# Substitutions in a nanobody designed against SRP9

Target, the signal recognition particle 9 kDa protein (SRP9): MYIEDWDEFYDKSEQLYRTDPKRTRFSFKFRHVEGKVVLKVTNDTVNLKFQTDKENDFKRIDQINSLFFRLTTEQ

Starting nanobody (VHH): EVQLVESGGGLVQTGDSLRLSCAASGSISSLYIMAWFRQAPGKQRELVARVSALLETYYADFAKVRFTISRDTAKQTVYLQMSSLRPEDTAVYYCAVFFLLQHYWGQGTQVTVSS

Predicted starting complex, target first:
């Protein structure tokens, strides 16, 4: 399921990890023709996807990376 | 794969300064969070400091005043400047890099602070 709103994707990704940390997986896909990046967070039943554009990739990737740093190092 | 090489550890006296360095071998994205952790004998490993790809930093309370983390993205290197060292800073210091759920750890460098 693609989420169009970044803040919603961020919040739901945090929620998914906190609810199901053992199954939560992250994947990262380049769409070379479009020059875009797809972020996916899933636990095998819930699938969260967000497509970044090229101009904002670093900010959003850094935000979600910092989130998972905190989540994985708190526990 | 990423390999991390720490350097700069050693035996110093109370009040001394020491600079730790950690270079990543292999190609890493500038998107990694780079961090220092430490583990004293009989204690759990604890975060000292981290620096994000946007150069945003975070420090543990014990490190806020005396330690400074920085990174050189072109060299794929993270530094920890430690000042006013105390015997309780004695620990193995680990360099680590983090990308989402991927974590890589160095082998550690010993810092020993004598009175």

The site combines a helical face of the target, running from F58 to T73, with strand residues R25 to F30 and nearby Y17 and T24. The helix mixes aromatic F58, F68 and F69 with polar D62, N65, S66 and T72. Numbering is sequential along each chain and follows no antibody scheme.

None of these nanobodies has been made or assayed; all structures and binding effects are predictions. Each mutant is built from, and compared with, the best design so far, called the template.

## I33N

Binder I33, in CDR1, rests against target N65, S66 and F69. With asparagine here, predicted affinity decreases, and the starting design remains the template. The mutant cannot be placed reliably on the target, so lost hydrophobic packing is only a possible explanation.

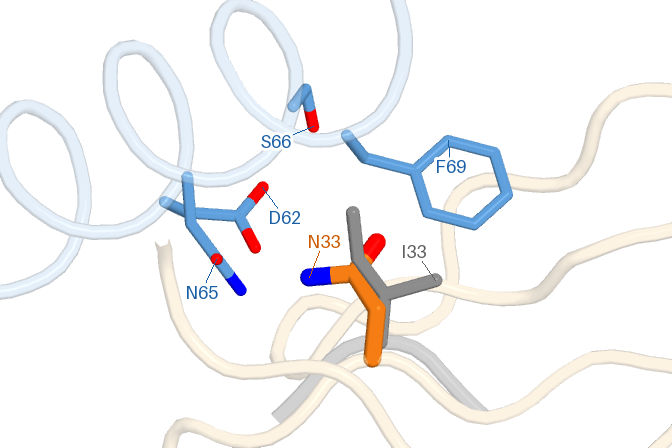
I33N near target D62, N65, S66 and F69, with the old side chain in gray, the new one in orange and target residues in blue. These views use one predicted model apiece and draw its polar contacts as dashes; the text follows the consensus of the predictions, so the two can differ.

## S52T

Binder S52, in CDR2, only grazes target D62. Threonine improves predicted binding, and S52T enters the template. T52 packs against D62, probably helped by its extra methyl group, although a backbone hydrogen bond from binder F98 to target N65 is lost.

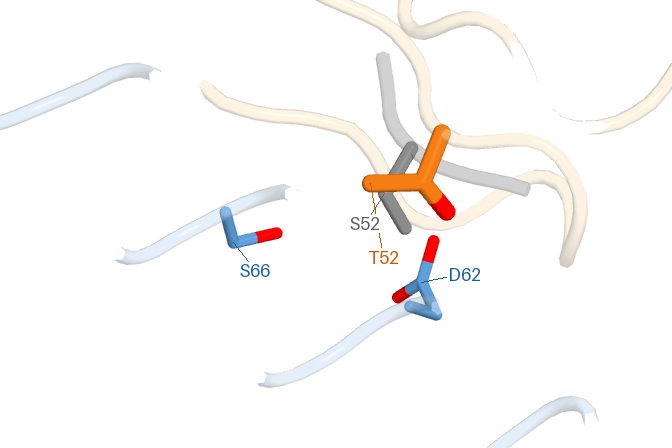
S52T beside target D62 and S66.

## I33N+L54Y+F98H

These substitutions span all three CDRs. Binder I33 touches target N65, S66 and F69, L54 touches K59 and D62, and F98 touches F69 and T73. The predicted effect is strongly negative, and none is kept. No dependable model of the complex emerges, and the loss cannot be assigned to any one substitution.

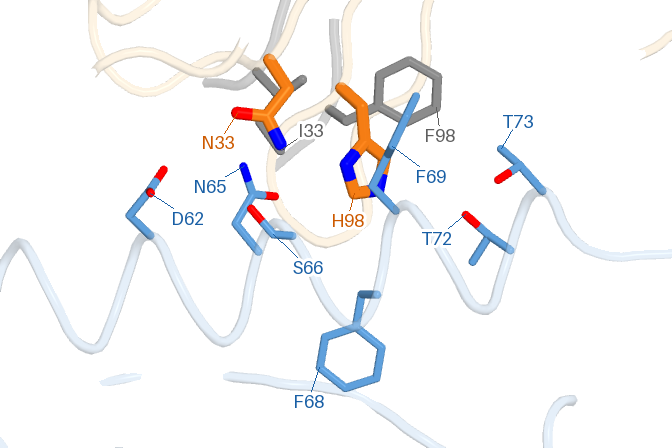
F98H and I33N along the target helix, including D62, N65, F69 and T73.

## L31I+F99V+H103T

Binder L31, in CDR1, contacts target F58 and hydrogen-bonds to N65 through its backbone. In CDR3, F99 lies against target F28, while H103 both touches and hydrogen-bonds to T72. Predicted binding is reduced, so the template stays.

I31 keeps the leucine's contacts and adds target I61 and D62, but neither V99 nor T103 holds a lasting contact. The shorter CDR3 side chains may simply fail to reach their partners.

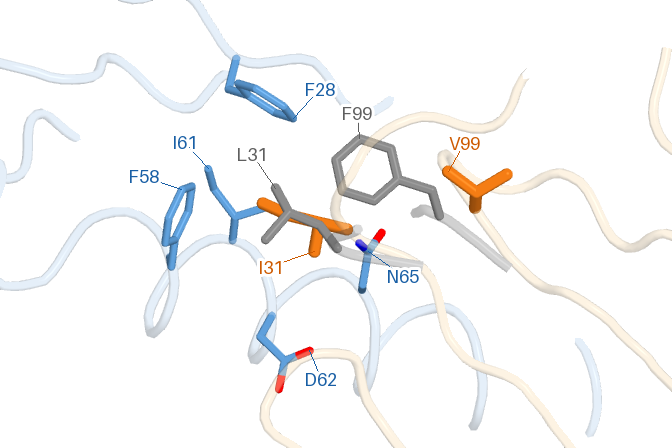
L31I and F99V with target F28, F58, I61, D62 and N65.

## F98L

Binder F98, in CDR3, sits against target F69 and T73. Predicted affinity decreases with leucine, which is not retained. L98 touches only F69, and binder L100 and L101 also lose some packing. New hydrogen bonds from CDR2 to target D62 apparently do not make up for removing a ring that may help seat CDR3.

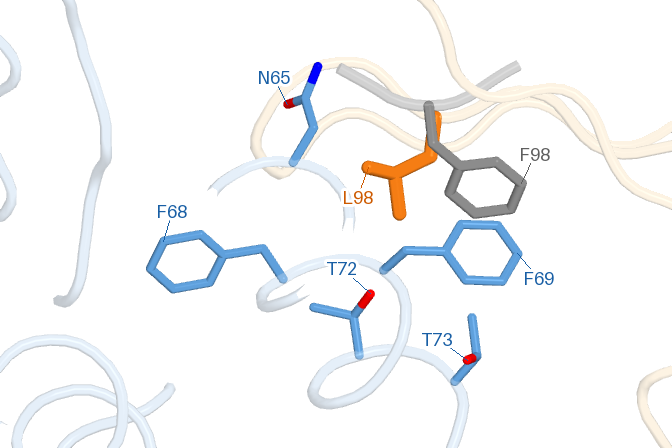
F98L among target N65, F68, F69, T72 and T73.

## L54Y

Binder L54, in CDR2, contacts target K59 and D62. Tyrosine alone has a negative predicted effect, and leucine stays. Y54 keeps D62 but exchanges K59 for F58, while binder I33 loses target S66. The larger ring may shift how the neighboring loops meet the helix.

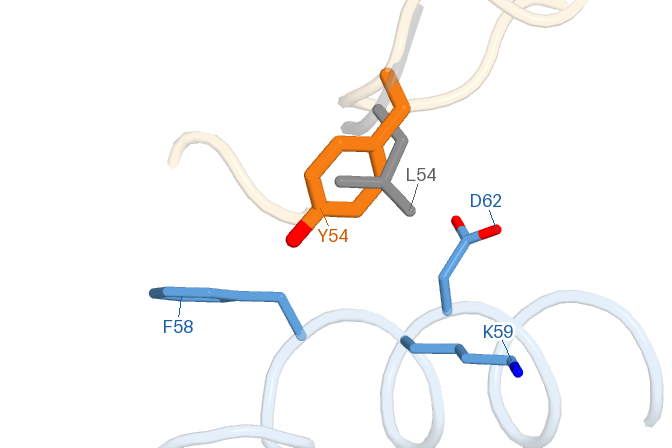
L54Y next to target F58, K59 and D62.

## I33N on the S52T template

With T52 in place, binder I33 still covers target N65, S66 and F69. Asparagine again reduces predicted binding and is set aside. N33 merely brushes D62, N65 and S66, although binder R50 gains a hydrogen bond to S66. In this setting the amide seems to give up packing without finding a polar partner of its own.

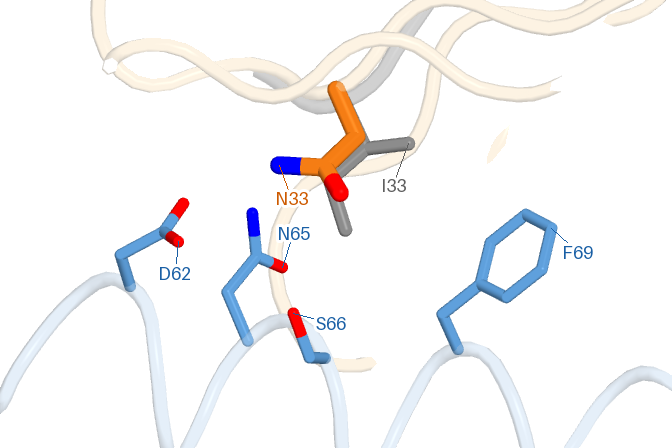
I33N with target D62, N65, S66 and F69.

## L31F+F98H+H103N

Binder L31 touches target F58 and bonds to N65 through its backbone, F98 lies on F69 and T73, and H103 hydrogen-bonds to T72. Predicted affinity increases, and this mutant becomes the template.

F31 keeps the backbone bond and spreads over target F28, F30, F58 and I61. H98 packs against N65, F68 and F69 and hydrogen-bonds to the target backbone at N65 and F69. N103 preserves the T72 bond and adds contact with F69. A broad aromatic ring plausibly suits the hydrophobic patch, while histidine offers both a flat face and polar atoms, but the individual contributions are not separated.

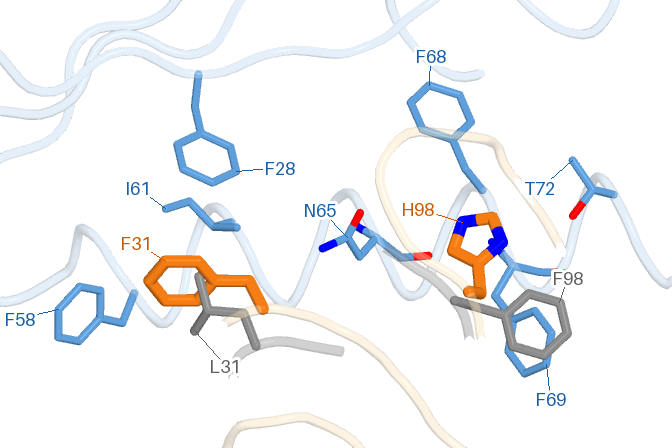
L31F and F98H with target residues including F28, F58, I61, N65, F68 and F69.

## L100W

Binder L100, in CDR3, packs against the target strand at F26 and F28, and its backbone hydrogen-bonds to N65. The predicted effect of tryptophan is negative, so L100 remains. W100 reaches the same phenylalanines but lacks the N65 bond, and binder L101 loses target T24. The bulky indole probably displaces the loop backbone.

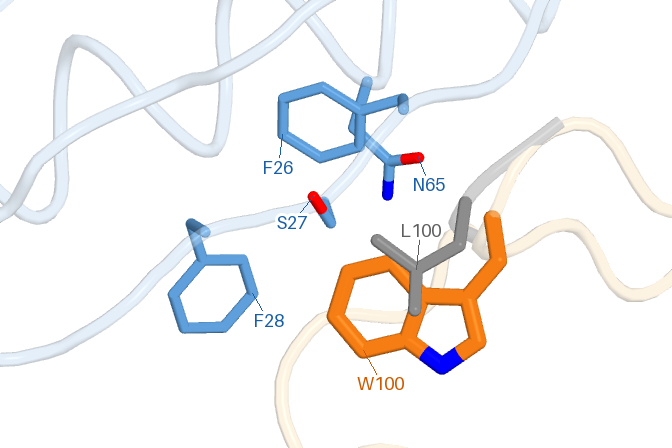
L100W beside target F26, S27, F28 and N65.

## F31L+L100I+L101F

Binder F31 covers target F28, F30, F58 and I61, and L100 touches F26 and F28. Its CDR3 neighbor L101 nestles among target Y17, T24, R25, F26 and F68. Predicted affinity decreases sharply, leaving the template as it is.

L31 loses target F28 and F30, I100 loses F28, and F101 trades F26 for T72. Binder H98 also loses packing, and N103 no longer bonds to T72. All three side chains remain hydrophobic, which suggests that shape matters along the strand.

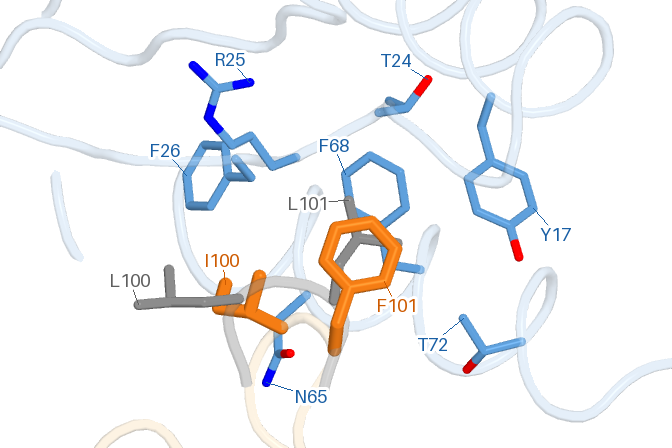
L101F and L100I with target Y17, T24, R25, F26, N65, F68 and T72.

## F31Y+E56S+L101R

Binder F31 occupies the patch around target F28 and F58, E56 in CDR2 lies near the similarly charged target D62, and L101 sits between target Y17, the strand and F68. Predicted binding is greatly reduced, and the mutant is dropped.

Y31 retains only F58, R101 retains only R25, and S56 hardly meets D62. Any relief of charge repulsion seems outweighed, perhaps by a hydroxyl in a nonpolar patch, a positive charge beside target R25, or both.

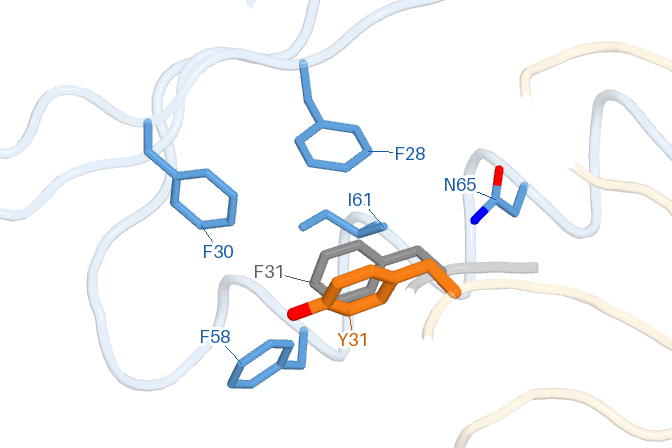
F31Y with target F28, F30, F58, I61 and N65.

## L101P

Here binder L101, which contacts target Y17, T24, R25, F26 and F68, is changed alone. Proline has a large negative predicted effect and is not kept. P101 makes no persistent contact, and binder H98 loses its packing against target N65 and F68. Proline's short reach and constrained backbone could each contribute.

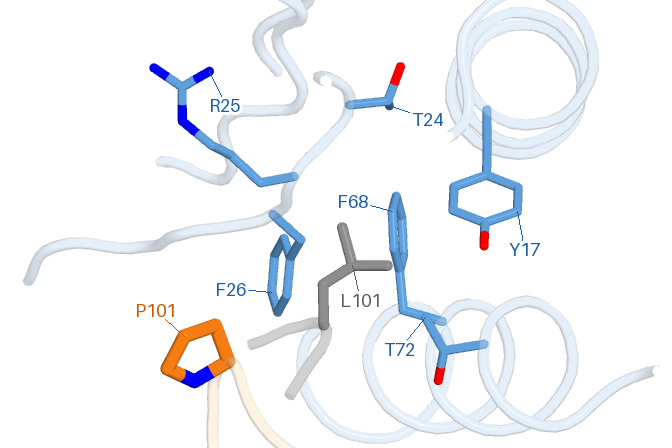
L101P with target Y17, T24, R25, F26, F68 and T72.

## I33N on the L31F+S52T+F98H+H103N template

Binder I33 contacts target N65, S66 and F69, as it does in the earlier templates. This time predicted affinity increases greatly, and I33N is carried forward.

N33 hydrogen-bonds to target D62 while touching F69. The backbone of binder L54 also bonds to D62, A96 reaches F69, and F99 regains target F28. In exchange, binder F31 loses F30 and its N65 bond, and T52 stops packing against D62. Since the same substitution is unfavorable on both earlier templates, the changes at 31, 98 and 103 probably position the nanobody so that the amide can find a partner.

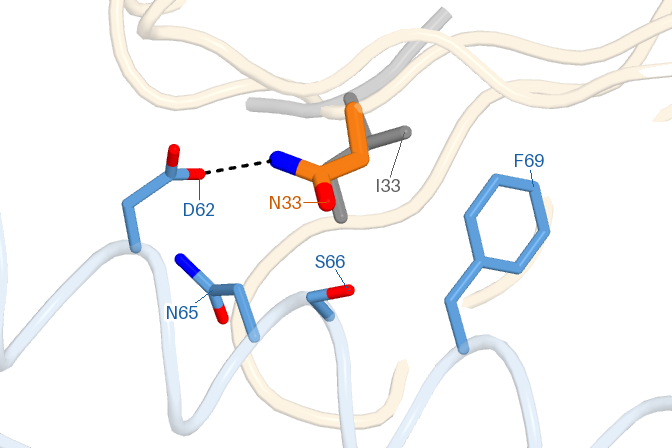
I33N facing target D62, N65, S66 and F69.

## I28Y

Binder I28, in CDR1, has no consistent contact with the target. Predicted binding is improved by tyrosine, which joins the template. Y28 packs against target F28, which binder F31 now releases. Binder N33 adds contacts with target N65 and S66, and A53 with D62. The longer aromatic side chain likely lets this position reach the strand.

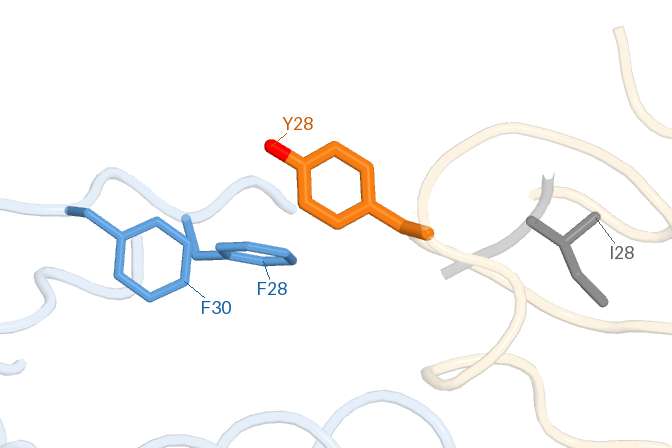
I28Y near target F28 and F30, with the old binder laid onto the new pose.

## R50Y+T52K+L101F

In CDR2, binder R50 touches target F69 and T52 hydrogen-bonds to D62. Binder L101 holds its place among target Y17, T24, R25, F26 and F68. The predicted effect is strongly negative, and the template is retained.

The modelled pose is too uncertain for contacts to explain the result. L101F appears in an earlier unfavorable mutant too, but never alone, so its share is unknown.

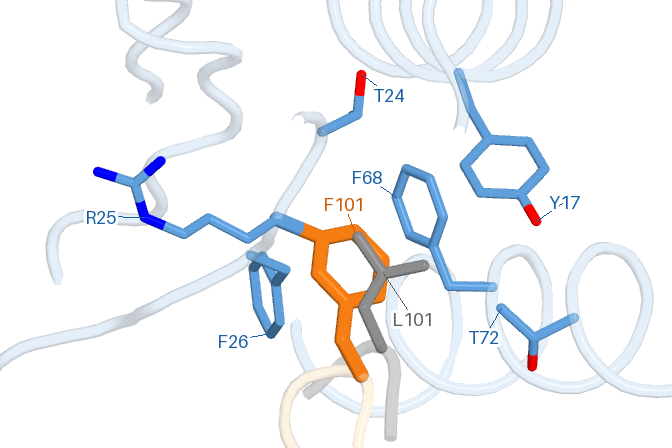
L101F with target Y17, T24, R25, F26, F68 and T72.

## N33K

Binder N33 hydrogen-bonds to target D62 and lies against N65, S66 and F69. With lysine, predicted affinity decreases steeply, so asparagine stays. No reliable pose is obtained. Although lysine could in principle pair with D62, it may be too long for a position this close to the helix.

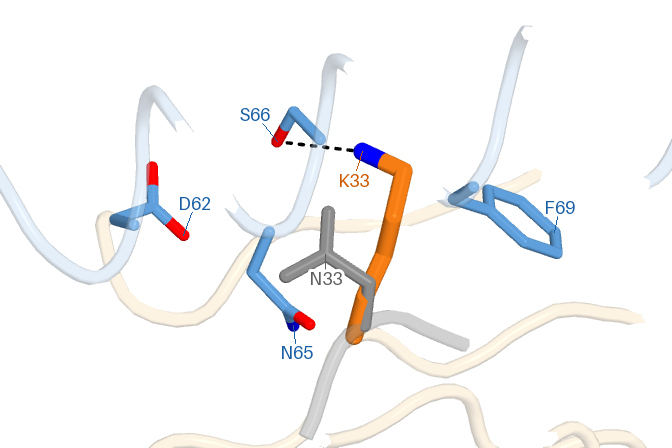
N33K beside target D62, N65, S66 and F69.

## I28Y+L31F+I33N+S52T+F98H+H103N

The best design overall carries these six substitutions. Its predicted binding is greatly improved over the starting nanobody, and its interface is modelled with confidence.

Final sequence: EVQLVESGGGLVQTGDSLRLSCAASGSYSSFYNMAWFRQAPGKQRELVARVTALLETYYADFAKVRFTISRDTAKQTVYLQMSSLRPEDTAVYYCAVHFLLQNYWGQGTQVTVSS

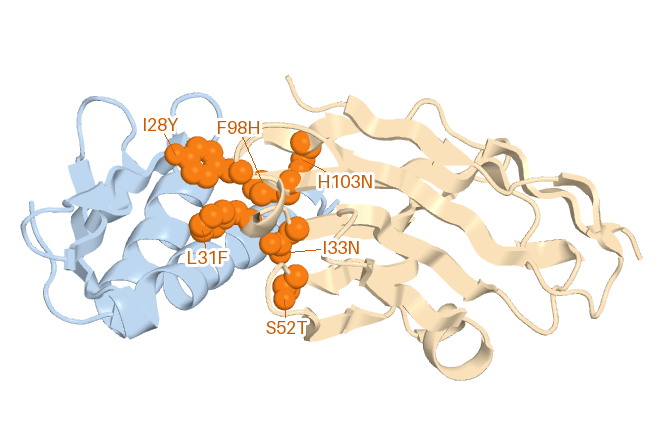
The whole final complex, with the target in pale blue, the binder in pale orange and side chains that differ from the start as orange spheres.

## What SRP9 wants from a binder

The predictions favor hydrophobic side chains of the right shape along the target strand. Binder L100 covers target F26 and F28 while its backbone bonds to N65, and L101 fits between Y17, the strand and F68. Aromatic Y28 and F99 meet target F28, and F31 covers F58 and I61 on the adjoining helix.

Along that helix, the predictions favor compact side chains that combine packing with hydrogen bonds. Binder N33, T52 and the backbones of A53 and L54 gather around target D62. H98 lies over N65, F68 and F69, N103 bonds to T72, and A35, F37, R50 and A96 surround F69. F31, H98 and N103 are supported as a group, and N33 is favored only once that group is present, so a rejected polar substitution can be worth revisiting after its surroundings change.

The predictions argue against extra bulk at binder positions 54 and 100, leucine at 98, lysine at 33 and proline at 101. Shortening 99 together with placing threonine at 103, tyrosine at 31, and arginine or phenylalanine at 101 also look unfavorable, though that evidence comes only from combined substitutions.